# Reading the interface between a minibinder and an Rrf2 family regulator

Our starting design is a 65-residue minibinder that lays two helices against an Rrf2 family transcriptional regulator from an Acidobacteriota bacterium. Every structure and effect here is a computer prediction, unconfirmed by experiment.

The target: MKITAKVEYAVLAIFELALSPEDRQVQAREIAERQRIPLRFLEQILIQLKKGGLVKSVRGASGGYLLARGPAMIRLKDVMEAVEGELTLVDRTVAPGSIVSTVFSEIESELLDRLQSVTIQDLVVRKLRDDGIASYQI

The starting binder: MKETRTELARRIYEQRMEKSLKRAERLRKVGGISEEEVEENLAANYESASRFLEEEIAAEEEEQQ

The predicted pose of the binder on its target:
Amino acid sequence: MKITAKVEYAVLAIFELALSPEDRQVQAREIAERQRIPLRFLEQILIQLKKGGLVKSVRGASGGYLLARGPAMIRLKDVMEAVEGELTLVDRTVAPGSIVSTVFSEIESELLDRLQSVTIQDLVVRKLRDDGIASYQI
Amino acid sequence: MKETRTELARRIYEQRMEKSLKRAERLRKVGGISEEEVEENLAANYESASRFLEEEIAAEEEEQQ
């Protein structure tokens, strides 16, 4: 299991959609410009996010993307799985059932639980608090 | 000008409810999602938003003790 650039860009894309108005879709180019994601790479990521049920696409000249469900219903684990597939740390074909394998499996479970516990809405709330603090202090 | 923790939480709650309704309306127009799925999403957002608000109110009360 690794936090790749693809995973980071996928989370940034979902996060940008979460910050955007919900009464319109957002174009991939706009997401790419705001989050500094290579456009071609982002387009591939958005296809995966759509297949994972996290975004919907709208066709046409005014087309784009919107979240398929609220940010509080999208967990970091959901986003990682959509772009990386099954998240595993332990190669279960090596010494299955050993004490070492068991300990690593427990660590993996704890990590997955933590990724399940963080939602995109948690990131939004954190940003709103950070922006308020920065604006107040300036 | 300082917004309390509870005042911020109430404003976030109201924004979440408004955004949730707008998203539901937009998804119905785009299609590809059932009305049951839309209603489940709305209910889940309400439960999550309500829990968030309750937790923030409780946290502010604890901070003031």

Along the binder's first helix, Ile12 rests on target Leu128, Arg23 forms a salt bridge with target Glu22, and Leu27 lies against target Lys56, Leu66 and Ala68. On the second helix, Asn41 and Ala44 meet the target loop running from Arg69 to Met73. Further along, binder Phe52 and Glu56 engage Val125 and Arg129 on a target helix.

Each step alters the baseline, meaning the best design so far, and all substitutions are in the binder.

## Polar contacts on both helices

Would you expect N41E to loosen this binder's hold on the target? Yes, the predicted hold loosens greatly, so we keep the starting design.

Binder Asn41 leans on target Arg69 and hydrogen bonds to the backbone of target Gly70. Glutamate may look attractive beside an arginine, but it is longer than asparagine and cannot donate a hydrogen bond. It may fit this loop poorly, though the variant has no reliable placement in which to check.

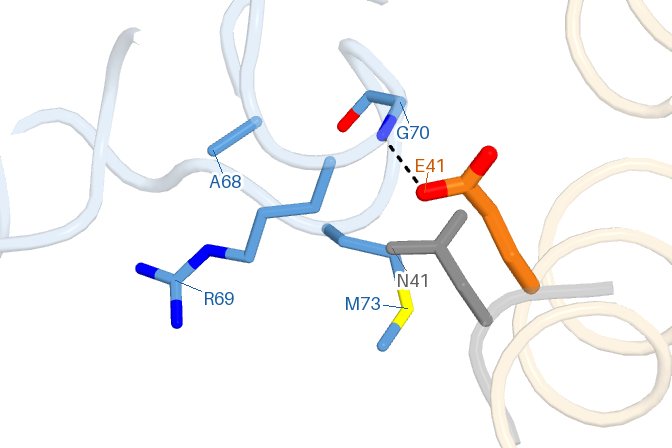
N41E beside target Arg69, Gly70 and Met73, with the old side chain gray, the new one orange and target residues blue. Here and below, any dashes link polar atoms that lie close in one sampled model; the text counts only contacts that most of the models share.

What's the verdict on R26H/E56R? Very unfavourable, with far weaker predicted binding and no trustworthy docked arrangement.

In the baseline, binder Arg26 hydrogen bonds to target Gln25 and touches target Leu66, while binder Glu56 pairs with target Arg129. Histidine shortens the reach at 26, and arginine at 56 would face another positive charge. Either could contribute.

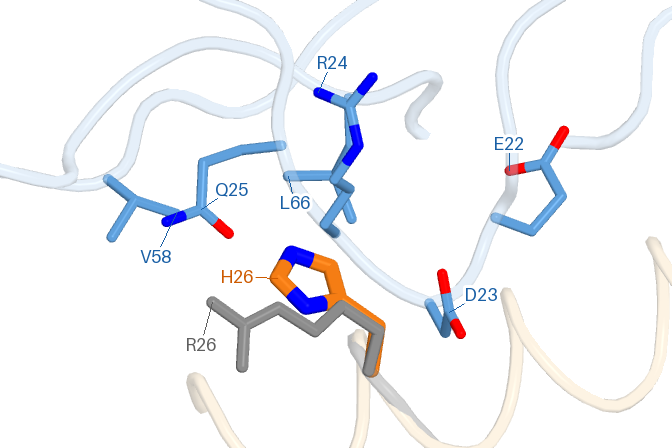
R26H, overlaid on the baseline pose, near target Glu22, Gln25 and Leu66.

Does R23E damage binding to the target? It does; modelled binding suffers badly, and the binder's position becomes uncertain.

Binder Arg23 lies along target Arg69 and Gly70 while making its salt bridge to target Glu22. Reversing its charge would bring two carboxylates together, plausibly turning attraction into repulsion.

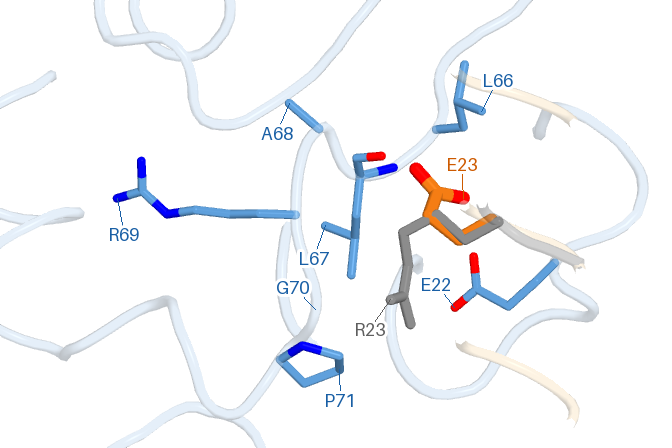
R23E, overlaid on the baseline pose, with target Glu22, Arg69 and Gly70.

What's E56L likely to do to binding? Diminish it sharply, according to the prediction, which yields no convincing complex.

Leucine cannot replace the salt bridge from binder Glu56 to target Arg129. Binder Arg5 also sits near that target arginine, so the glutamate may help offset two neighbouring positive charges.

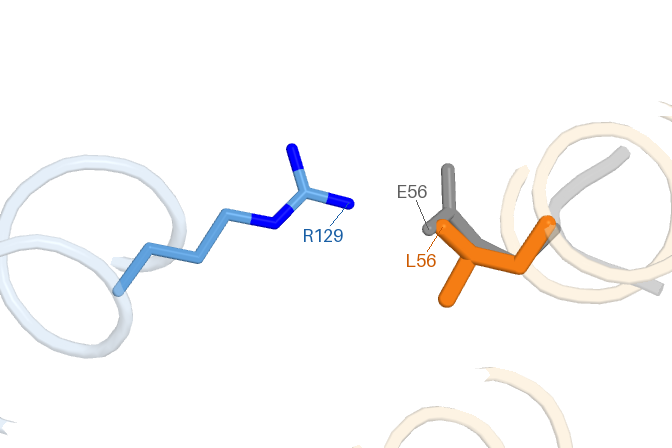
E56L, overlaid on the baseline pose, opposite target Arg129.

## The two ends of the first helix

So if I introduce L27M, does binding go down? Yes, computed binding drops steeply, and the starting design remains our baseline.

Binder Leu27 nestles among target Lys56, Leu66 and Ala68. Methionine is also hydrophobic, but it is unbranched and more flexible, so shape may matter here. With the variant's placement unresolved, the contacts cannot tell us more.

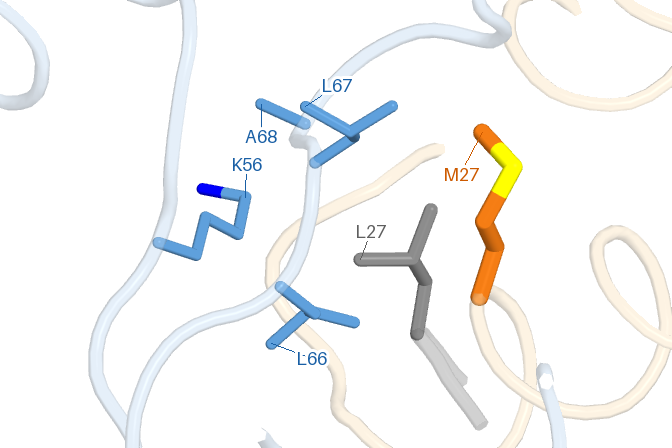
L27M among target Lys56, Leu66 and Ala68.

Would you expect K2S/E40K to loosen the hold? No, it tightens the predicted hold, and both substitutions enter the baseline.

Binder Lys2 has no consistent partner, whereas Ser2 rests on target Tyr136. Position 40 makes no lasting contact with either side chain. Elsewhere, binder Leu8 picks up target Arg129, and binder Asn41 loses its hydrogen bond to target Gly70. Closer packing near the binder's amino terminus may help, but we cannot credit either substitution alone.

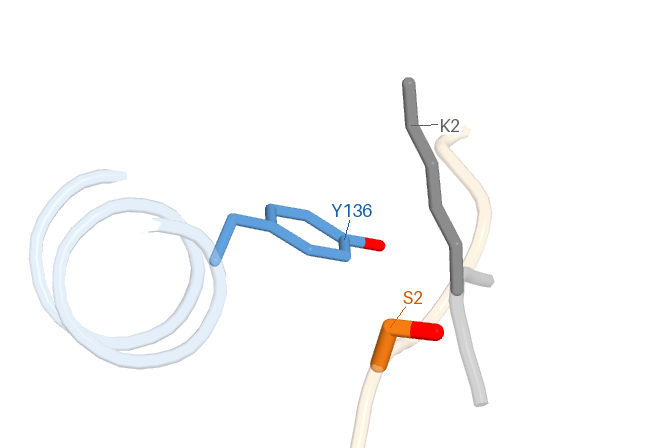
K2S next to target Tyr136.

## Facing the target's Glu22 loop and Val125 helix

What's the verdict on R23F/R26D/S48E/E56D? Strongly unfavourable: predicted binding is much weaker, with no dependable pose.

Binder Arg23 gives up the charge that pairs with target Glu22, and Arg26, which reaches target Gln25 and Leu66, becomes a short acid near that same glutamate. In this baseline, binder Ser48 and Glu56 only graze target Ala72 and Arg129, respectively. The lost arginines are therefore the likelier suspects, though neither is isolated.

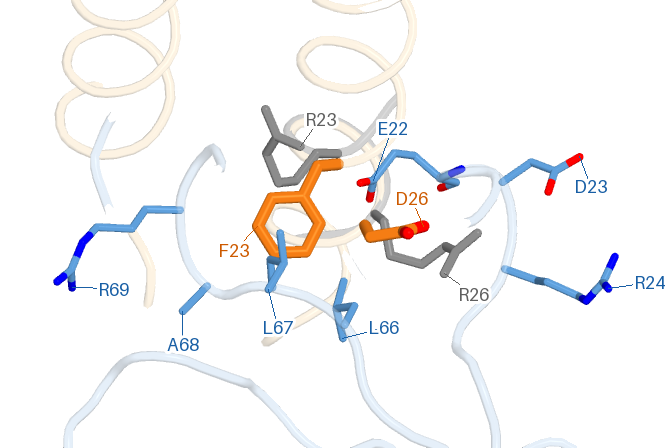
R23F/R26D, overlaid on the baseline pose, near target Glu22, Asp23 and Leu66.

Does L27F/F52E damage binding? It does; computed binding suffers severely, and the binder finds no clear seat.

Binder Leu27 touches target Leu66 and Ala68, and binder Phe52 covers target Val125. Pressing a carboxylate against valine would strip away water without supplying a polar partner. That is a plausible cost, but we cannot separate it from the effect of the ring at 27.

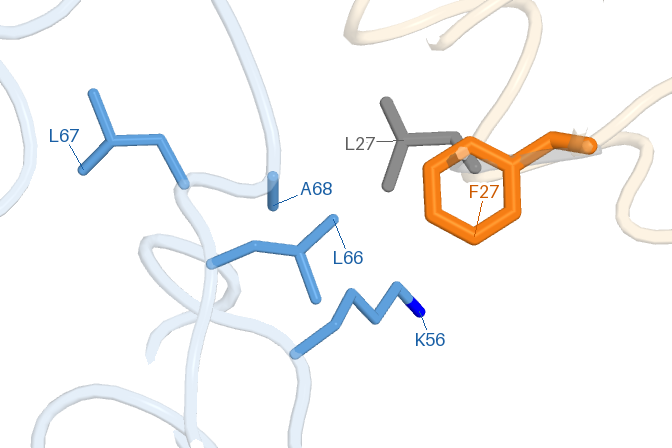
L27F, overlaid on the baseline pose, beside target Lys56, Leu66 and Ala68.

What's F52L alone likely to do? Likely diminish binding a great deal, since the prediction no longer settles on a pose.

Leucine keeps binder position 52 hydrophobic, as its partner, target Val125, would seem to prefer. Yet it is smaller and lacks the flat ring, which suggests that this contact needs phenylalanine's reach or broad face.

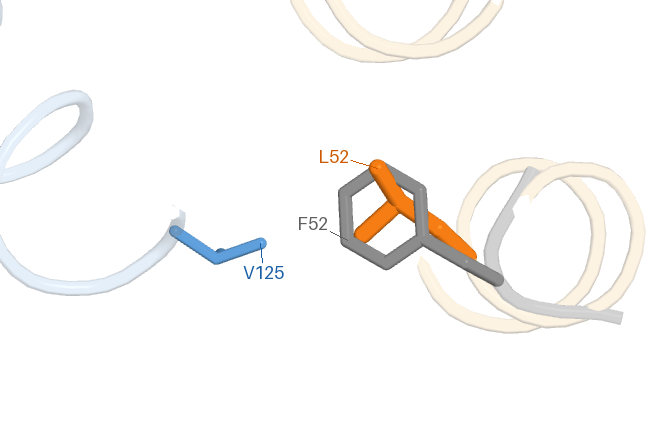
F52L, overlaid on the baseline pose, against target Val125.

So if I introduce S2K/L8A/R26N/N41D, does binding go down? Yes, it drops in the prediction, though the binder stays docked.

Binder Lys2 still touches target Tyr136, and Asp41 keeps target Arg69 while regaining a hydrogen bond to the Gly70 backbone. Binder Asn26 retains the bond to target Gln25 and adds one to the backbone of target Glu22. However, it leaves target Leu66, and binder Ala8 falls short of target Arg129. The lost packing may outweigh the added hydrogen bonds.

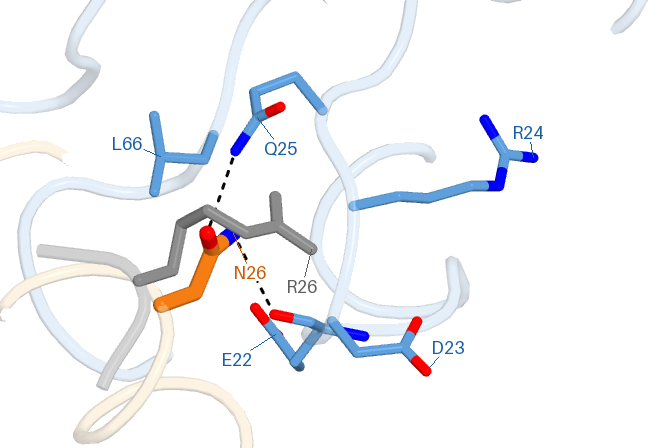
R26N with target Glu22, Gln25 and Leu66.

## The binder's turn and second helix

Would you expect G31L to loosen the hold? Yes, the modelled hold loosens drastically, so the baseline still carries only K2S/E40K.

Binder Gly31 ends the first helix without a stable target contact. Glycine can adopt backbone angles that are costly for other residues, and leucine adds bulk that its present neighbours may not accommodate. Those are only possibilities, as the variant cannot be placed reliably.

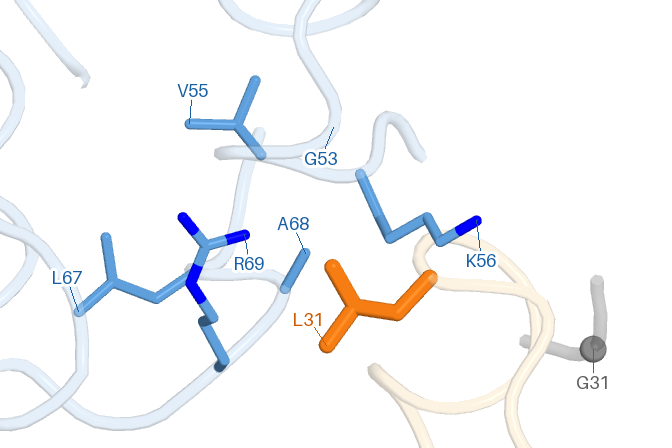
G31L, overlaid on the baseline pose, near target Lys56, Leu67 and Ala68.

What's the verdict on A49L? Highly favourable: predicted binding improves greatly, and Leu49 joins the baseline.

Binder Ala49 has no regular partner, while leucine reaches target Gln121, probably filling spare room against its side chain. The surroundings adjust too. Binder Arg16 leaves Gln121 and hydrogen bonds to the backbone of target Ala18, a bond that binder Lys19 loses. Binder Leu8 gains target Gly132 and binder Ile12 gains target Arg129, while binder Arg23 parts from target Arg69.

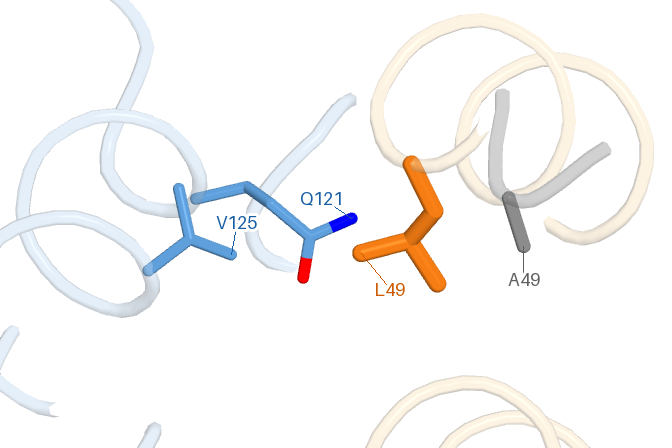
A49L beside target Gln121 and Val125.

## Along the binding face of the first helix

Does L8F/L27Y/V30L/L49I damage binding? It does; predicted binding suffers heavily, leaving no credible complex.

In the baseline, binder Leu8 meets target Arg129 and Gly132, Leu27 meets target Lys56 and Ala68, and Val30 just brushes the target's strands. All three grow, while the leucine against target Gln121 becomes isoleucine, which branches closer to the backbone. Crowding or a poorer fit at 49 could be responsible.

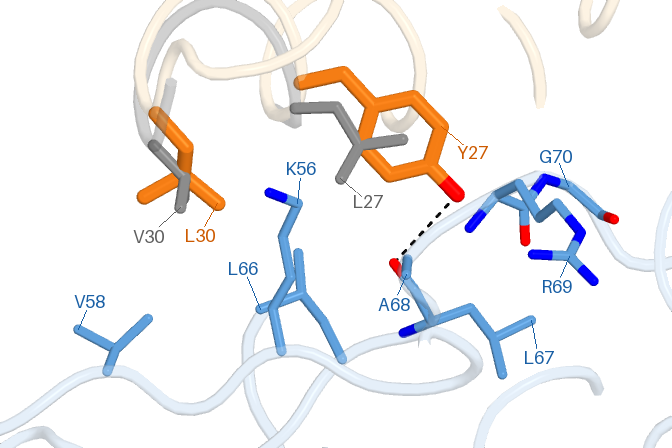
L27Y/V30L facing target Lys56, Val58, Leu66 and Ala68.

What's Q15R/R23Y likely to do to binding? Diminish it by a wide margin, the computation suggests.

Binder position 15 has no persistent contact before or after. Binder Tyr23 still touches target Glu22 and hydrogen bonds to the backbone of target Leu67, but the salt bridge and the contact with target Pro71 disappear. Binder Leu27 also lifts off target Lys56 and Ala68. All three replacements of Arg23 have now accompanied large setbacks, consistent with a need for its positive charge.

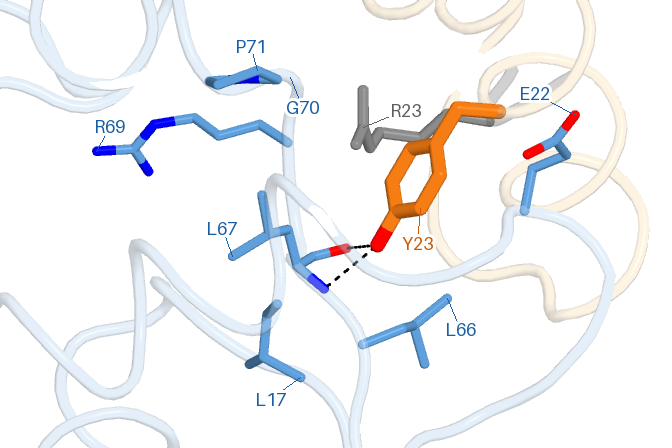
R23Y among target Glu22, Leu67 and Pro71.

So if I introduce L8Q/V30Y, does binding go down? Yes, modelled binding drops, and we keep the baseline.

Binder Gln8 stays against target Arg129 and hydrogen bonds to its backbone, but loses target Gly132. Where valine made only glancing contact, binder Tyr30 covers target Gln25, Val58 and Leu66 and hydrogen bonds to the glutamine. Binder Leu27 loses target Lys56. With gains alongside these losses, the contacts do not clearly explain the decline.

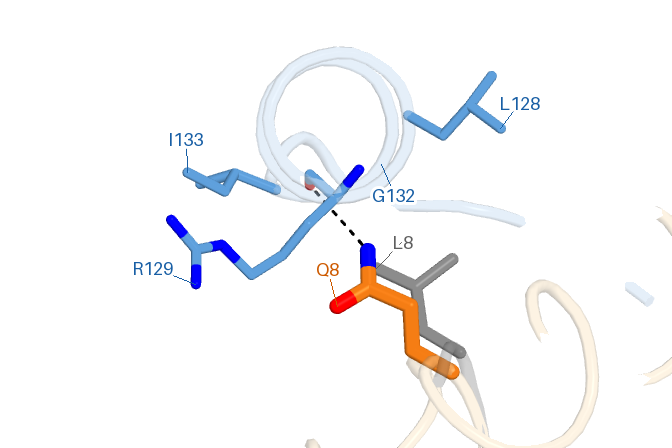
L8Q near target Leu128, Arg129 and Gly132.

Would you expect R16Q/L27F/G31L/I33M to loosen the hold? No, the predicted hold tightens, and all four substitutions are carried forward.

Binder Gln16 exchanges arginine's hydrogen bond to the target Ala18 backbone for one to target Gln121, and stays against target Leu128. Binder Phe27 keeps target Ala68 but trades target Lys56 for Arg69 and Gly70. Binder Leu31 covers target Lys56, Leu66 and Ala68, where glycine only skimmed the lysine, and binder Met33 comes just within reach of Ala68. Meanwhile, binder Lys19 regains its bond to target Ala18 but stops packing against target Leu19, and binder Asn45 loses a hydrogen bond to target Gln121.

Recall that G31L alone, and L27F with F52E, fare badly on an earlier baseline. Here Leu31 occupies the patch that Leu27 holds in the starting design, so the two substitutions may work as a pair. Leu49, Gln16 or Met33 could also make the difference.

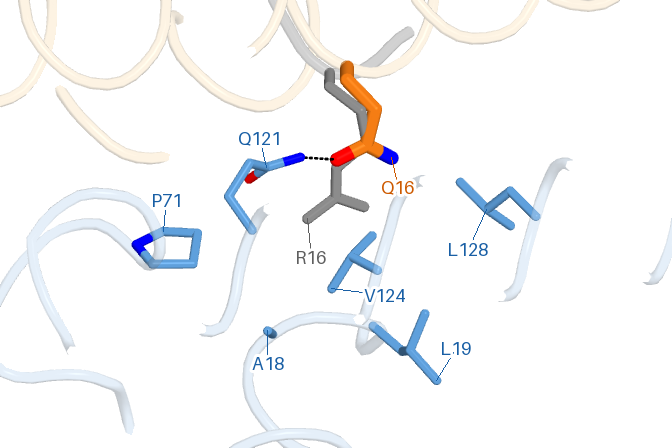
R16Q with target Ala18, Gln121, Val124 and Leu128.

## The whole interface

The best design overall carries K2S/R16Q/L27F/G31L/I33M/E40K/A49L. It is predicted to bind far better than the starting design, with a confidently modelled interface.

Its sequence: MSETRTELARRIYEQQMEKSLKRAERFRKVLGMSEEEVEKNLAANYESLSRFLEEEIAAEEEEQQ

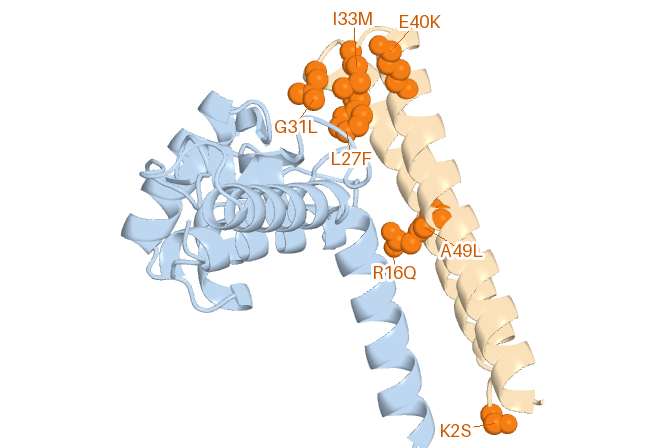
The final complex, with the target pale blue, the binder pale orange and side chains that differ from the start as orange spheres.

So what does this target want from a binder? The predictions favour arginine at binder position 23 to pair with target Glu22, phenylalanine at 52 over target Val125, and leucine at 49 against target Gln121, the one gain traced to a single substitution. They also favour glutamate at 56 near target Arg129 and asparagine at 41 beside target Gly70.

On the binder's first helix, the preferred arrangement has Leu8 and Ile12 against the target helix, Gln16 bonded to target Gln121, and Arg26 along the target's Glu22 loop. Hydrophobic Phe27 and Leu31 share the patch around target Ala68. The support for these comes from contacts and combined substitutions, so treat them as a set.

The predictions argue against an acidic or aromatic residue at 23, a smaller or charged one at 52, glutamate at 41, and removing the acid at 56. They also warn against introducing Met27 or Leu31 alone, and against giving up established packing for extra hydrogen bonds.